The target is an IPExxxVDY family protein from Streptococcus.

Target sequence: MLGIELRIAINELVVIDRLLKLLDTSHQIDHSHFFYRNVDMDYSETINWKEYFSTPATGYLHLKRIFLGEYIEDAIIIISGNEDKVDFIIEFQAESLTNKEIKNIKNFILESDMSISDKDIEVFYEEY

Starting binder sequence: SEKRRRRRSIYRRIQRYDEEYEAGEISEEQYRELIIQAMIELLAVMFGDDYKKYAELFMELAQ

This is the structural model for those sequences.
């Protein structure tokens, strides 16, 4: 399982929508669960992220595919946060990675001209 | 890490419930209850390290 964790500042919530566009998620959502005040909702492009994260909240997306420099099938995106910060998490099945492959993934995100710095990106691999 | 393993365990449950619902193996009421419980557990995993800050929320959800 390979994962990418991105930290988003609460004053930069537009980055959430820009990441979803960068990853080419349009029309790729298989299932979604956006839990808010004891109600499970589907993903919507009209979600007000500031309101959603005014209390602790977690959203789940299962995507048929995403683009991360190449197309990757069967990915999970978690968007989880509160009034202080938001984590954007991408996870998918992968073989173990070299340091070069990890760097290429980071560079794909860093080169996208978003307000995301290297210190806000962690790439990890965990077997099982 | 343990936190990452715990959330992935929850992802697998969510995927199973989604599949069972689409296959007609569980009712809409069962599906909603299972998904809500899984999403509460996921929220708890994501914010469990801040348990003092969110203690009231977690107590409320445990009902």
């Amino acid at each position: 399982m390979l994962g990418i964790e991105l930290r988003i500042a609460i004053n930069e919530l537009v980055v959430i929508d820009r990441l979803l566009k960068l990853l080419d998620t349009s029309h790729q959502i298989d299932h979604s669960h956006f839990f808010y005040r004891n109600v499970d909702m589907d993903y919507s492009e009209t979600i007000n992220w500031k309101e959603y994260f005014s209390t602790p909240a977690t959203g789940y997306l299962h995507l048929k595919r995403i683009f991360l420099g190449e197309y990757i099938e069967d990915a999970i995106i978690i968007i989880s946060g509160n009034e202080d910060k938001v984590d954007f998490i991408i996870e998918f099945q992968a073989e173990s990675l070299t340091n070069k492959e990890i760097k290429n993934i980071k560079n794909f995100i860093l080169e996208s001209d978003m307000s995301i710095s290297d210190k806000d990106i962690e790439v990890f691999y965990e077997e099982y | 890490s343990e936190k990452r393993r715990r959330r992935r365990s929850i992802y697998r449950r969510i995927q199973r419930y989604d599949e069972e619902y689409e296959a007609g193996e569980i009712s809409e009421e069962q599906y909603r209850e299972l998904i809500i419980q899984a999403m509460i557990e996921l929220l708890a995993v994501m914010f469990g390290d801040d348990y003092k800050k969110y203690a009231e929320l977690f107590m409320e959800l445990a009902q």

All structures and effects on binding described here are computed predictions, not measurements.

Trial 1 changes the binder's serine 1 to threonine, arginine 7 to glutamate, isoleucine 36 to threonine and methionine 46 to alanine. Predicted binding is much weaker, and the starting design remains the running best. The variant has no reliable placement on the target. Arg7, in the first helix, originally forms salt bridges with target Glu5 and Glu91, so reversing its charge is a plausible cause.

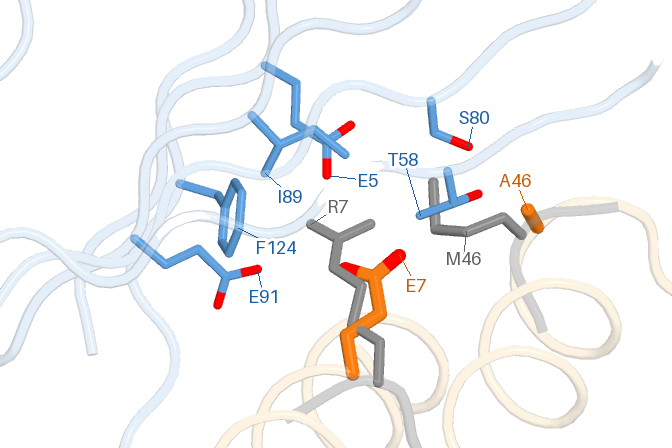
Arginine 7 to glutamate and methionine 46 to alanine, overlaid on the earlier pose near target Glu5, Glu91 and Ser80, with old side chains gray, new ones orange and target residues blue. Each close-up shows one of several predicted models, with close polar atoms joined by dashes; the description keeps to bonds found in a majority of the models.

Trial 2 changes serine 27 to threonine, isoleucine 36 to threonine, methionine 46 to leucine and phenylalanine 58 to tyrosine. The set is predicted to diminish binding and is dropped. The binder's new Tyr58 reaches target Phe35, Arg37 and Asn38, but Leu46 only grazes target Ser80, which methionine rested against. Binder Phe47 and Leu57 also lose contact with target Pro56.

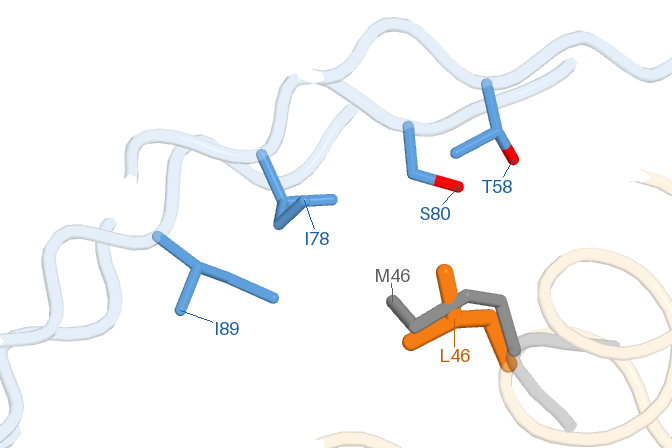
Methionine 46 to leucine, with target Thr58, Ile78, Ser80 and Ile89.

Trial 3 changes arginine 5 to tyrosine, aspartate 18 to serine, isoleucine 36 to methionine and lysine 53 to tyrosine. These are predicted to be strongly deleterious and are not kept. No dependable pose emerges. Removing Asp18's hydrogen bond to target His33, or Lys53's salt bridge to target Asp84, may contribute.

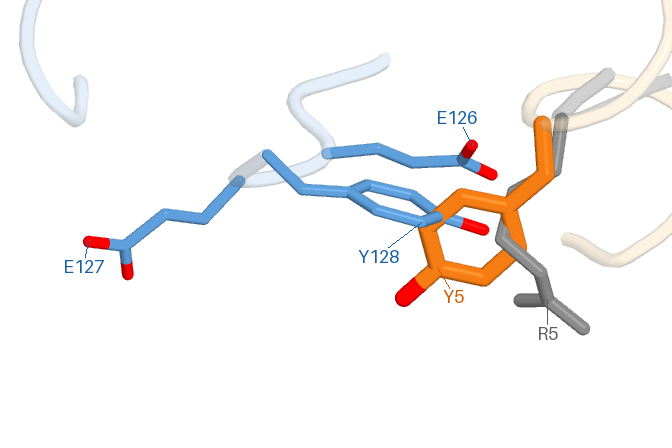
Arginine 5 to tyrosine, overlaid on the earlier pose near target Glu126 and Tyr128.

Trial 4 changes arginine 4 to asparagine, leucine 42 to serine, lysine 53 to glutamate and leucine 57 to glutamine. Predicted binding is weaker, so the starting design stays. Arg4 pairs with target Glu5, Glu122 and Glu126, whereas the short, neutral asparagine reaches only Glu126. The other changes loosen or remove contacts with target Thr58, Asp84 and Pro56.

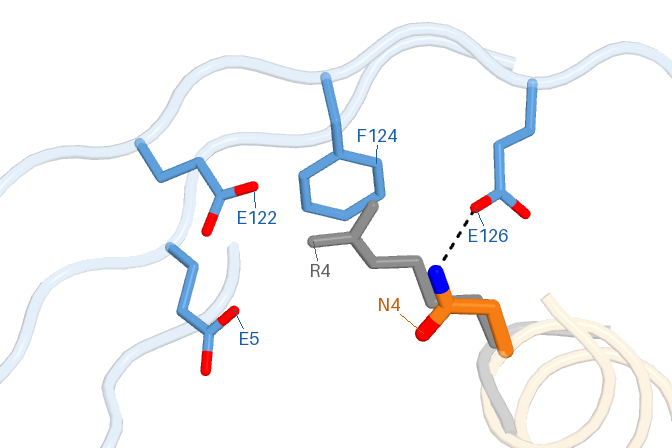
Arginine 4 to asparagine, with target Glu5, Glu122, Phe124 and Glu126.

Trial 5 changes leucine 43 to asparagine and leucine 57 to phenylalanine. The pair is predicted to be neutral and is not adopted. In the second helix, Asn43 trades packing against target Pro56 and Ala57 for hydrogen bonds to target Thr58, while Phe57 loses leucine's contact with Pro56. Gains and losses may cancel.

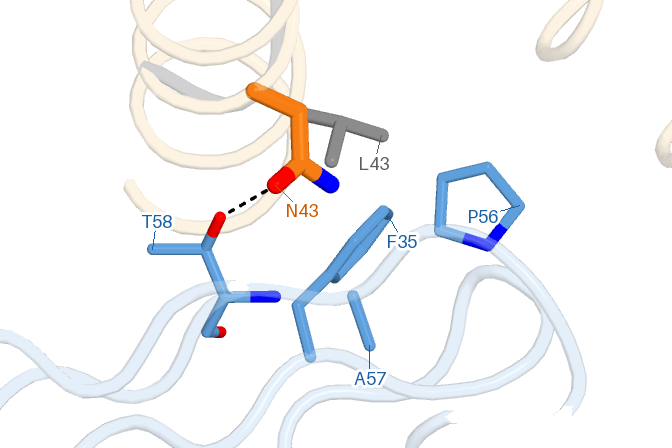
Leucine 43 to asparagine, with target Pro56, Ala57 and Thr58.

Trial 6 changes arginine 8 to histidine, glutamate 22 to aspartate, leucine 43 to glutamine and phenylalanine 47 to leucine. Together they are predicted to boost binding, and this variant becomes the running best. Gln43 retains leucine's packing on target Pro56 and Ala57 while hydrogen-bonding to the Thr58 side chain and the backbone of Ala57 and Thr58. Being longer than asparagine may let it do both, though its contribution is not isolated. Leu47 still touches target Pro56 and Gly81, and Asp22 preserves the hydrogen bond to target His31. His8 gives up a salt bridge to target Glu126 and settles against Tyr128.

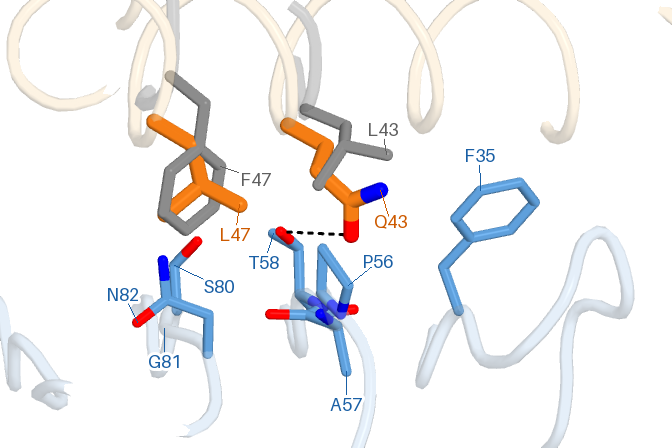
Leucine 43 to glutamine and phenylalanine 47 to leucine, with target Pro56, Ala57, Thr58 and Gly81.

Trial 7 changes isoleucine 10 to valine and isoleucine 40 to lysine. Predicted binding is stronger, and both are carried into the new running best. Position 10 makes no lasting target contact, and Lys40 lies against target Phe35 as isoleucine did. Lysine can offer an aromatic ring its hydrocarbon stem while leaving its charge in water, but the contacts do not explain the gain.

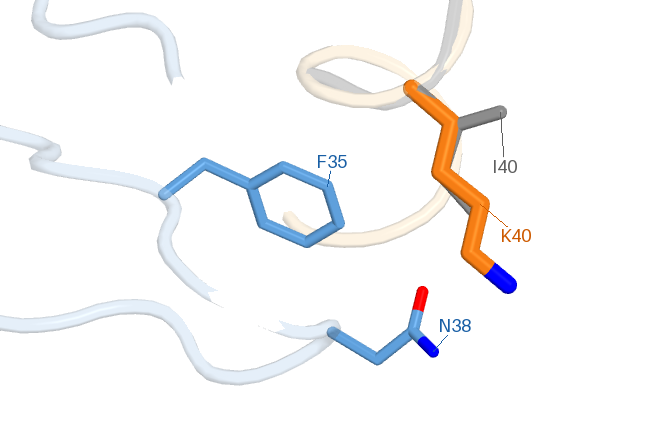
Isoleucine 40 to lysine, with target Phe35 and Asn38.

Trial 8 changes tyrosine 31 to histidine and lysine 53 to proline. Predicted binding is essentially unchanged, and neither is kept. Binder position 31 only brushes target His33 with either ring, and Lys53, in the third helix, no longer has a steady target partner to lose.

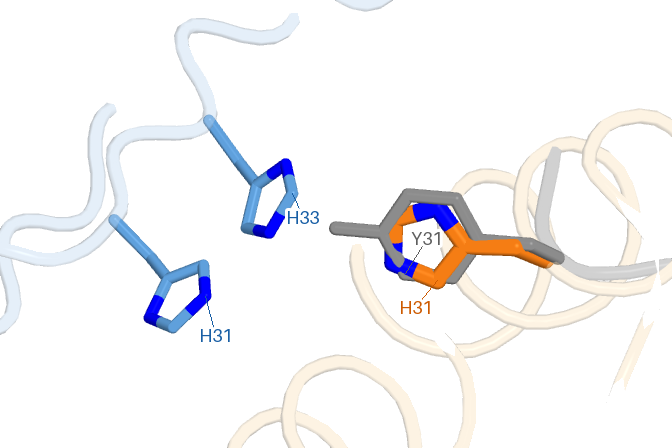
The binder's tyrosine 31 to histidine, with target His31 and His33.

Trial 9 changes serine 1 to alanine, arginine 7 to glutamate, lysine 40 to methionine and methionine 46 to isoleucine. The combination is predicted to be deleterious and is discarded. Positions 40 and 46 keep their packing partners, but Ala1 loses the backbone hydrogen bond to target Glu126. Glu7 replaces the salt bridges to target Glu5 and Glu91 with a negative charge beside Glu91, probably the larger cost.

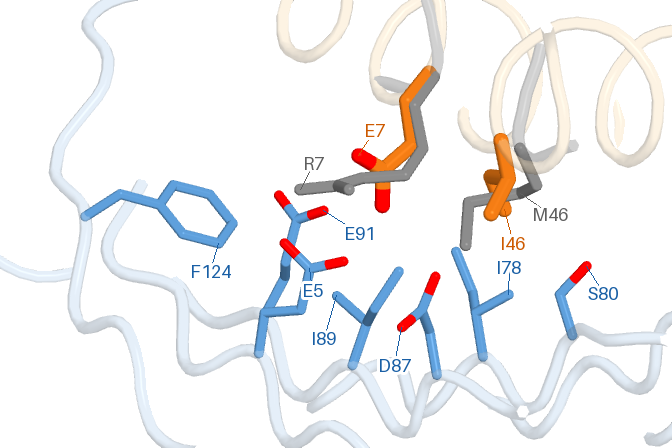
Arginine 7 to glutamate and methionine 46 to isoleucine, with target Glu5, Glu91, Ile78 and Ile89.

Trial 10 changes glutamate 41 to valine and methionine 59 to leucine. Predicted binding is far weaker, and the running best stands. Neither original residue holds a steady target contact, yet the binder adopts a different pose, with Val41 against target Phe35, Thr58 and Tyr60. The new hydrophobic spot may encourage a competing orientation.

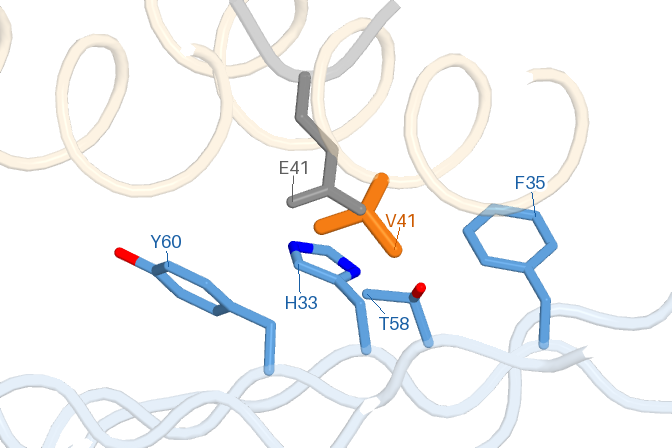
Glutamate 41 to valine near target Phe35, Thr58 and Tyr60, with the old binder overlaid on the new pose.

Trial 11 changes glutamate 2 to alanine, tyrosine 31 to histidine, aspartate 49 to glutamate and lysine 53 to proline. Their predicted effect is neutral, and they are left out. Binder position 31 again just skims the target, and the others have no regular contact with it before or after.

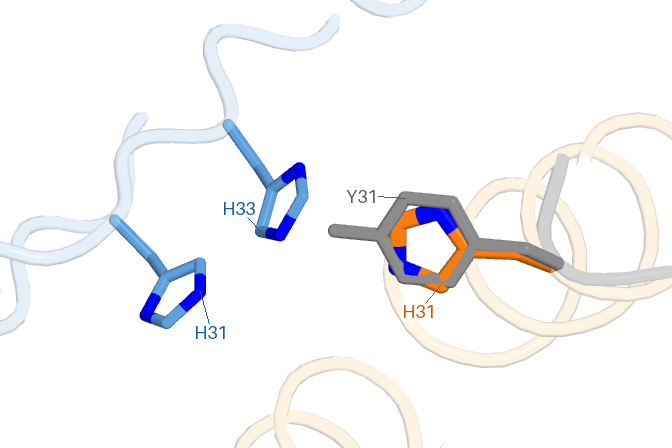
The binder's tyrosine 31 to histidine, beside target His31 and His33.

Trial 12 changes tyrosine 11 to glutamate, methionine 46 to glutamine, aspartate 49 to glutamine and lysine 53 to proline. Predicted binding stays about level, so the running best is retained. Glu11 loses tyrosine's packing on target Tyr60 and hydrogen bond to Glu91, placing like charges together, though it touches Ile76 and Ile78. Gln46 keeps target Ser80 but leaves Ile78 and Ile89. The contacts do not show why these losses are tolerated.

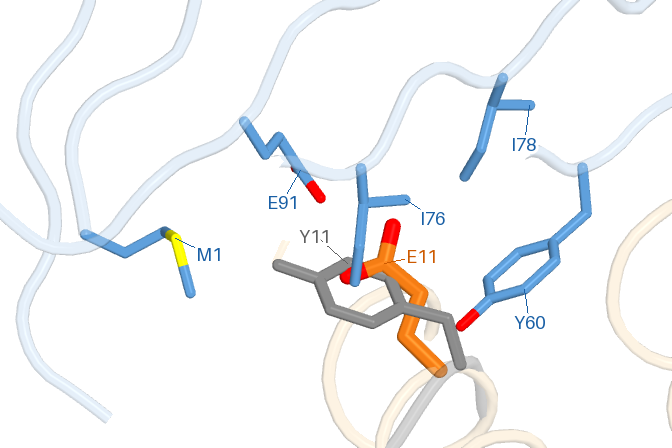
Tyrosine 11 to glutamate, with target Tyr60, Ile76, Ile78 and Glu91.

Trial 13 changes arginine 32 to glutamine and lysine 53 to proline. This is predicted to be neutral and is not carried forward. Neither position engages the target consistently with either side chain.

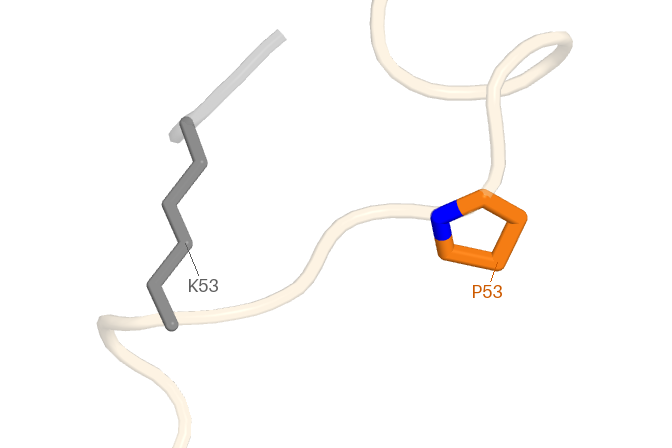
Lysine 53 to proline, with the old binder overlaid on the new pose and no target residue close enough to draw.

Trial 14 changes arginine 4 to isoleucine and tyrosine 11 to lysine. The pair is predicted to diminish binding sharply and is dropped. Lys11 gains a salt bridge to target Glu91 but leaves Tyr60. Ile4 cannot pair with target Glu5 and Glu122, and it also loses Phe124 and Tyr128. Since position 11 tolerated a change in trial 12, losing Arg4 is the likelier cause.

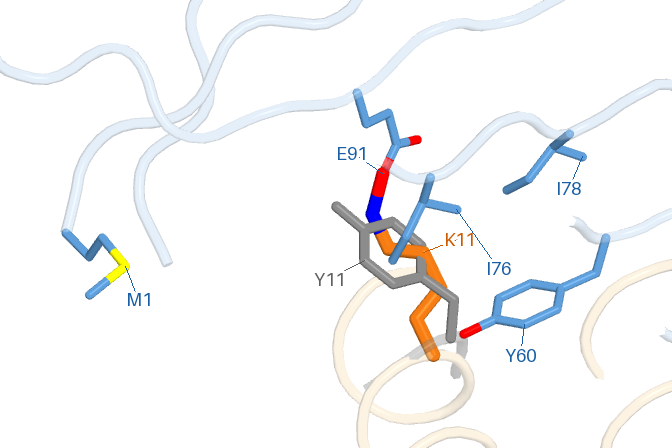
Tyrosine 11 to lysine, with target Tyr60, Ile76 and Glu91.

Trial 15 changes serine 1 to lysine, arginine 7 to asparagine, methionine 46 to tryptophan and leucine 47 to tyrosine. Predicted binding is much weaker, and none is kept. Asn7 forfeits the salt bridges to target Glu5 and Glu91, and Lys1 the backbone bond to Glu126. Bulky Trp46 hydrogen-bonds to target Asp87 but abandons Ile78 and Ile89, and Tyr47 loses target Gly81. Nearby, binder Gln43 no longer bonds to the backbone of target Thr58.

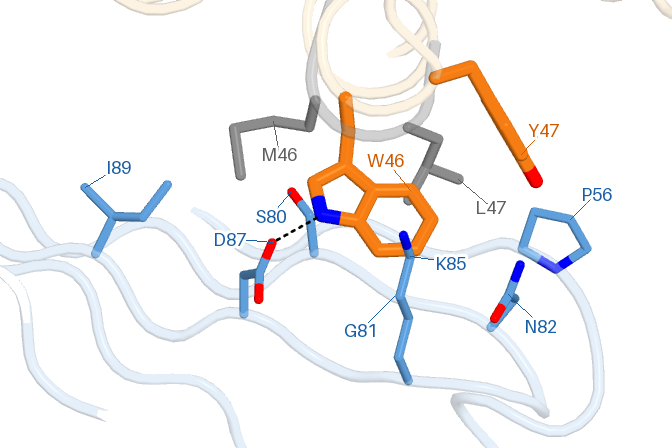
Methionine 46 to tryptophan and leucine 47 to tyrosine, with target Pro56, Ser80, Gly81 and Asp87.

Trial 16 changes arginine 4 to alanine, aspartate 22 to valine, tyrosine 31 to phenylalanine and methionine 46 to glutamine. The set is predicted to be highly deleterious and is discarded. Ala4 loses arginine's hold on the target, Val22 cannot hydrogen-bond to target His31, and the pose shifts. New hydrogen bonds from Gln46 to target Ser80 and Asp87, and packing of binder Phe31 on target Tyr60, apparently do not compensate.

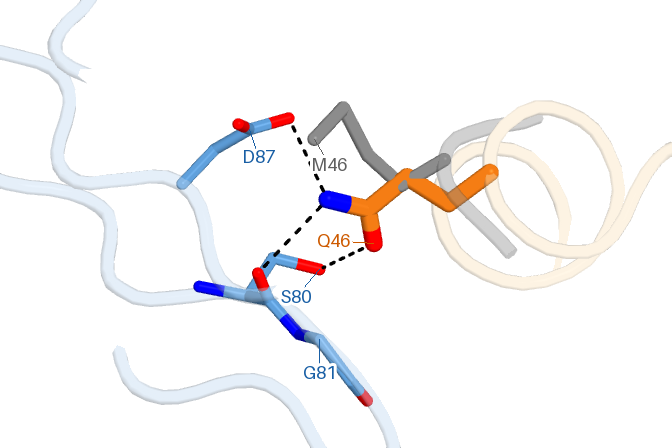
Methionine 46 to glutamine near target Ser80, Gly81 and Asp87, with the old binder overlaid on the new pose.

Trial 17 changes arginine 12 to lysine and serine 27 to threonine. Predicted binding is about the same, and the running best stays. Both are conservative swaps without steady target contacts, although a salt bridge appears elsewhere between binder Asp50 and target Lys85.

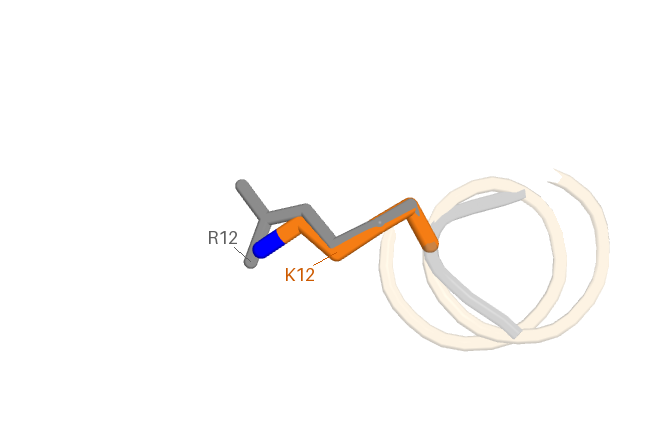
Arginine 12 to lysine, with no target residue near enough to draw.

Trial 18 changes arginine 7 to glutamine, isoleucine 14 to valine, aspartate 18 to glutamine and aspartate 49 to glutamate. These are predicted to diminish binding greatly and are not adopted. The binder cannot be placed with confidence. The changes remove the charge facing target Glu5 and Glu91, shorten the residue resting on Tyr60 and alter the hydrogen-bond partner of His33, any of which could matter.

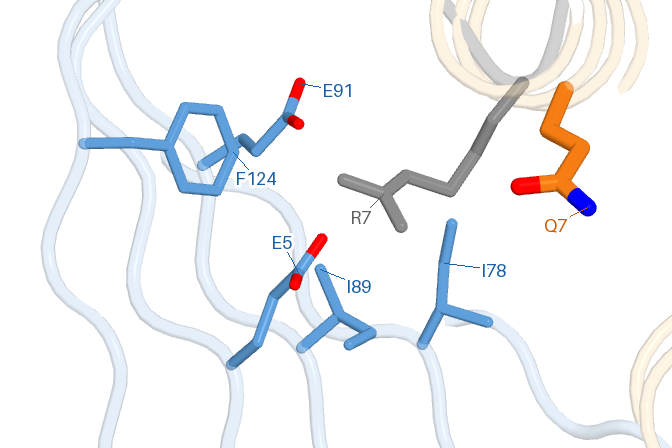
Arginine 7 to glutamine, overlaid on the earlier pose near target Glu5, Ile89 and Glu91.

The best design overall comes from trial 7 and includes the changes from trial 6. Its interface is modelled with confidence, and its predicted binding is stronger than the starting design's.

Final binder sequence: SEKRRRRHSVYRRIQRYDEEYDAGEISEEQYRELIIQAMKELQAVMLGDDYKKYAELFMELAQ

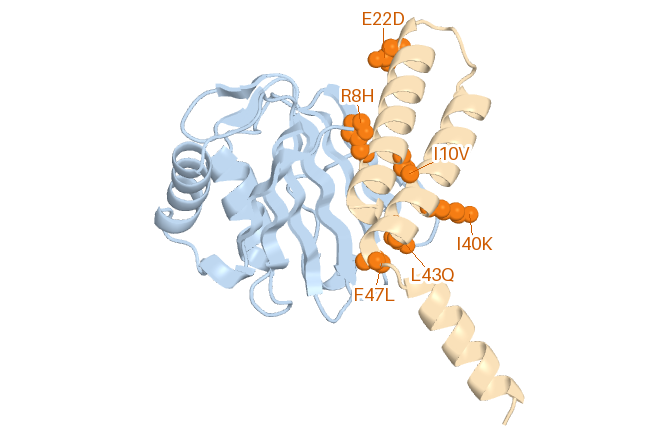
The final complex, with the target pale blue, the binder pale orange and side chains that differ from the start as orange spheres.

The predictions favor long, positively charged side chains at binder positions 4 and 7, facing target Glu5, Glu91 and Glu122. Every variant replacing either arginine has weaker predicted binding, though always alongside other changes. Further along the first helix, they favor small acidic hydrogen-bond partners at 18 and 22 for target His33 and His31. Tyr11 and Ile14 cover target Tyr60, but position 11 appears less demanding.

In the second helix, the favored design has hydrophobic residues at 35, 39, 42, 46 and 47 lying across the target's strands, Lys40 against target Phe35, and Gln43 both packing and hydrogen-bonding along target Pro56 to Thr58. Binder positions 31, 49 and 53 tolerate the substitutions tried. The predictions argue against removing or reversing the arginine charges and, more tentatively, against replacing Asp18, adding bulk at 46 and 47, or making position 41 hydrophobic.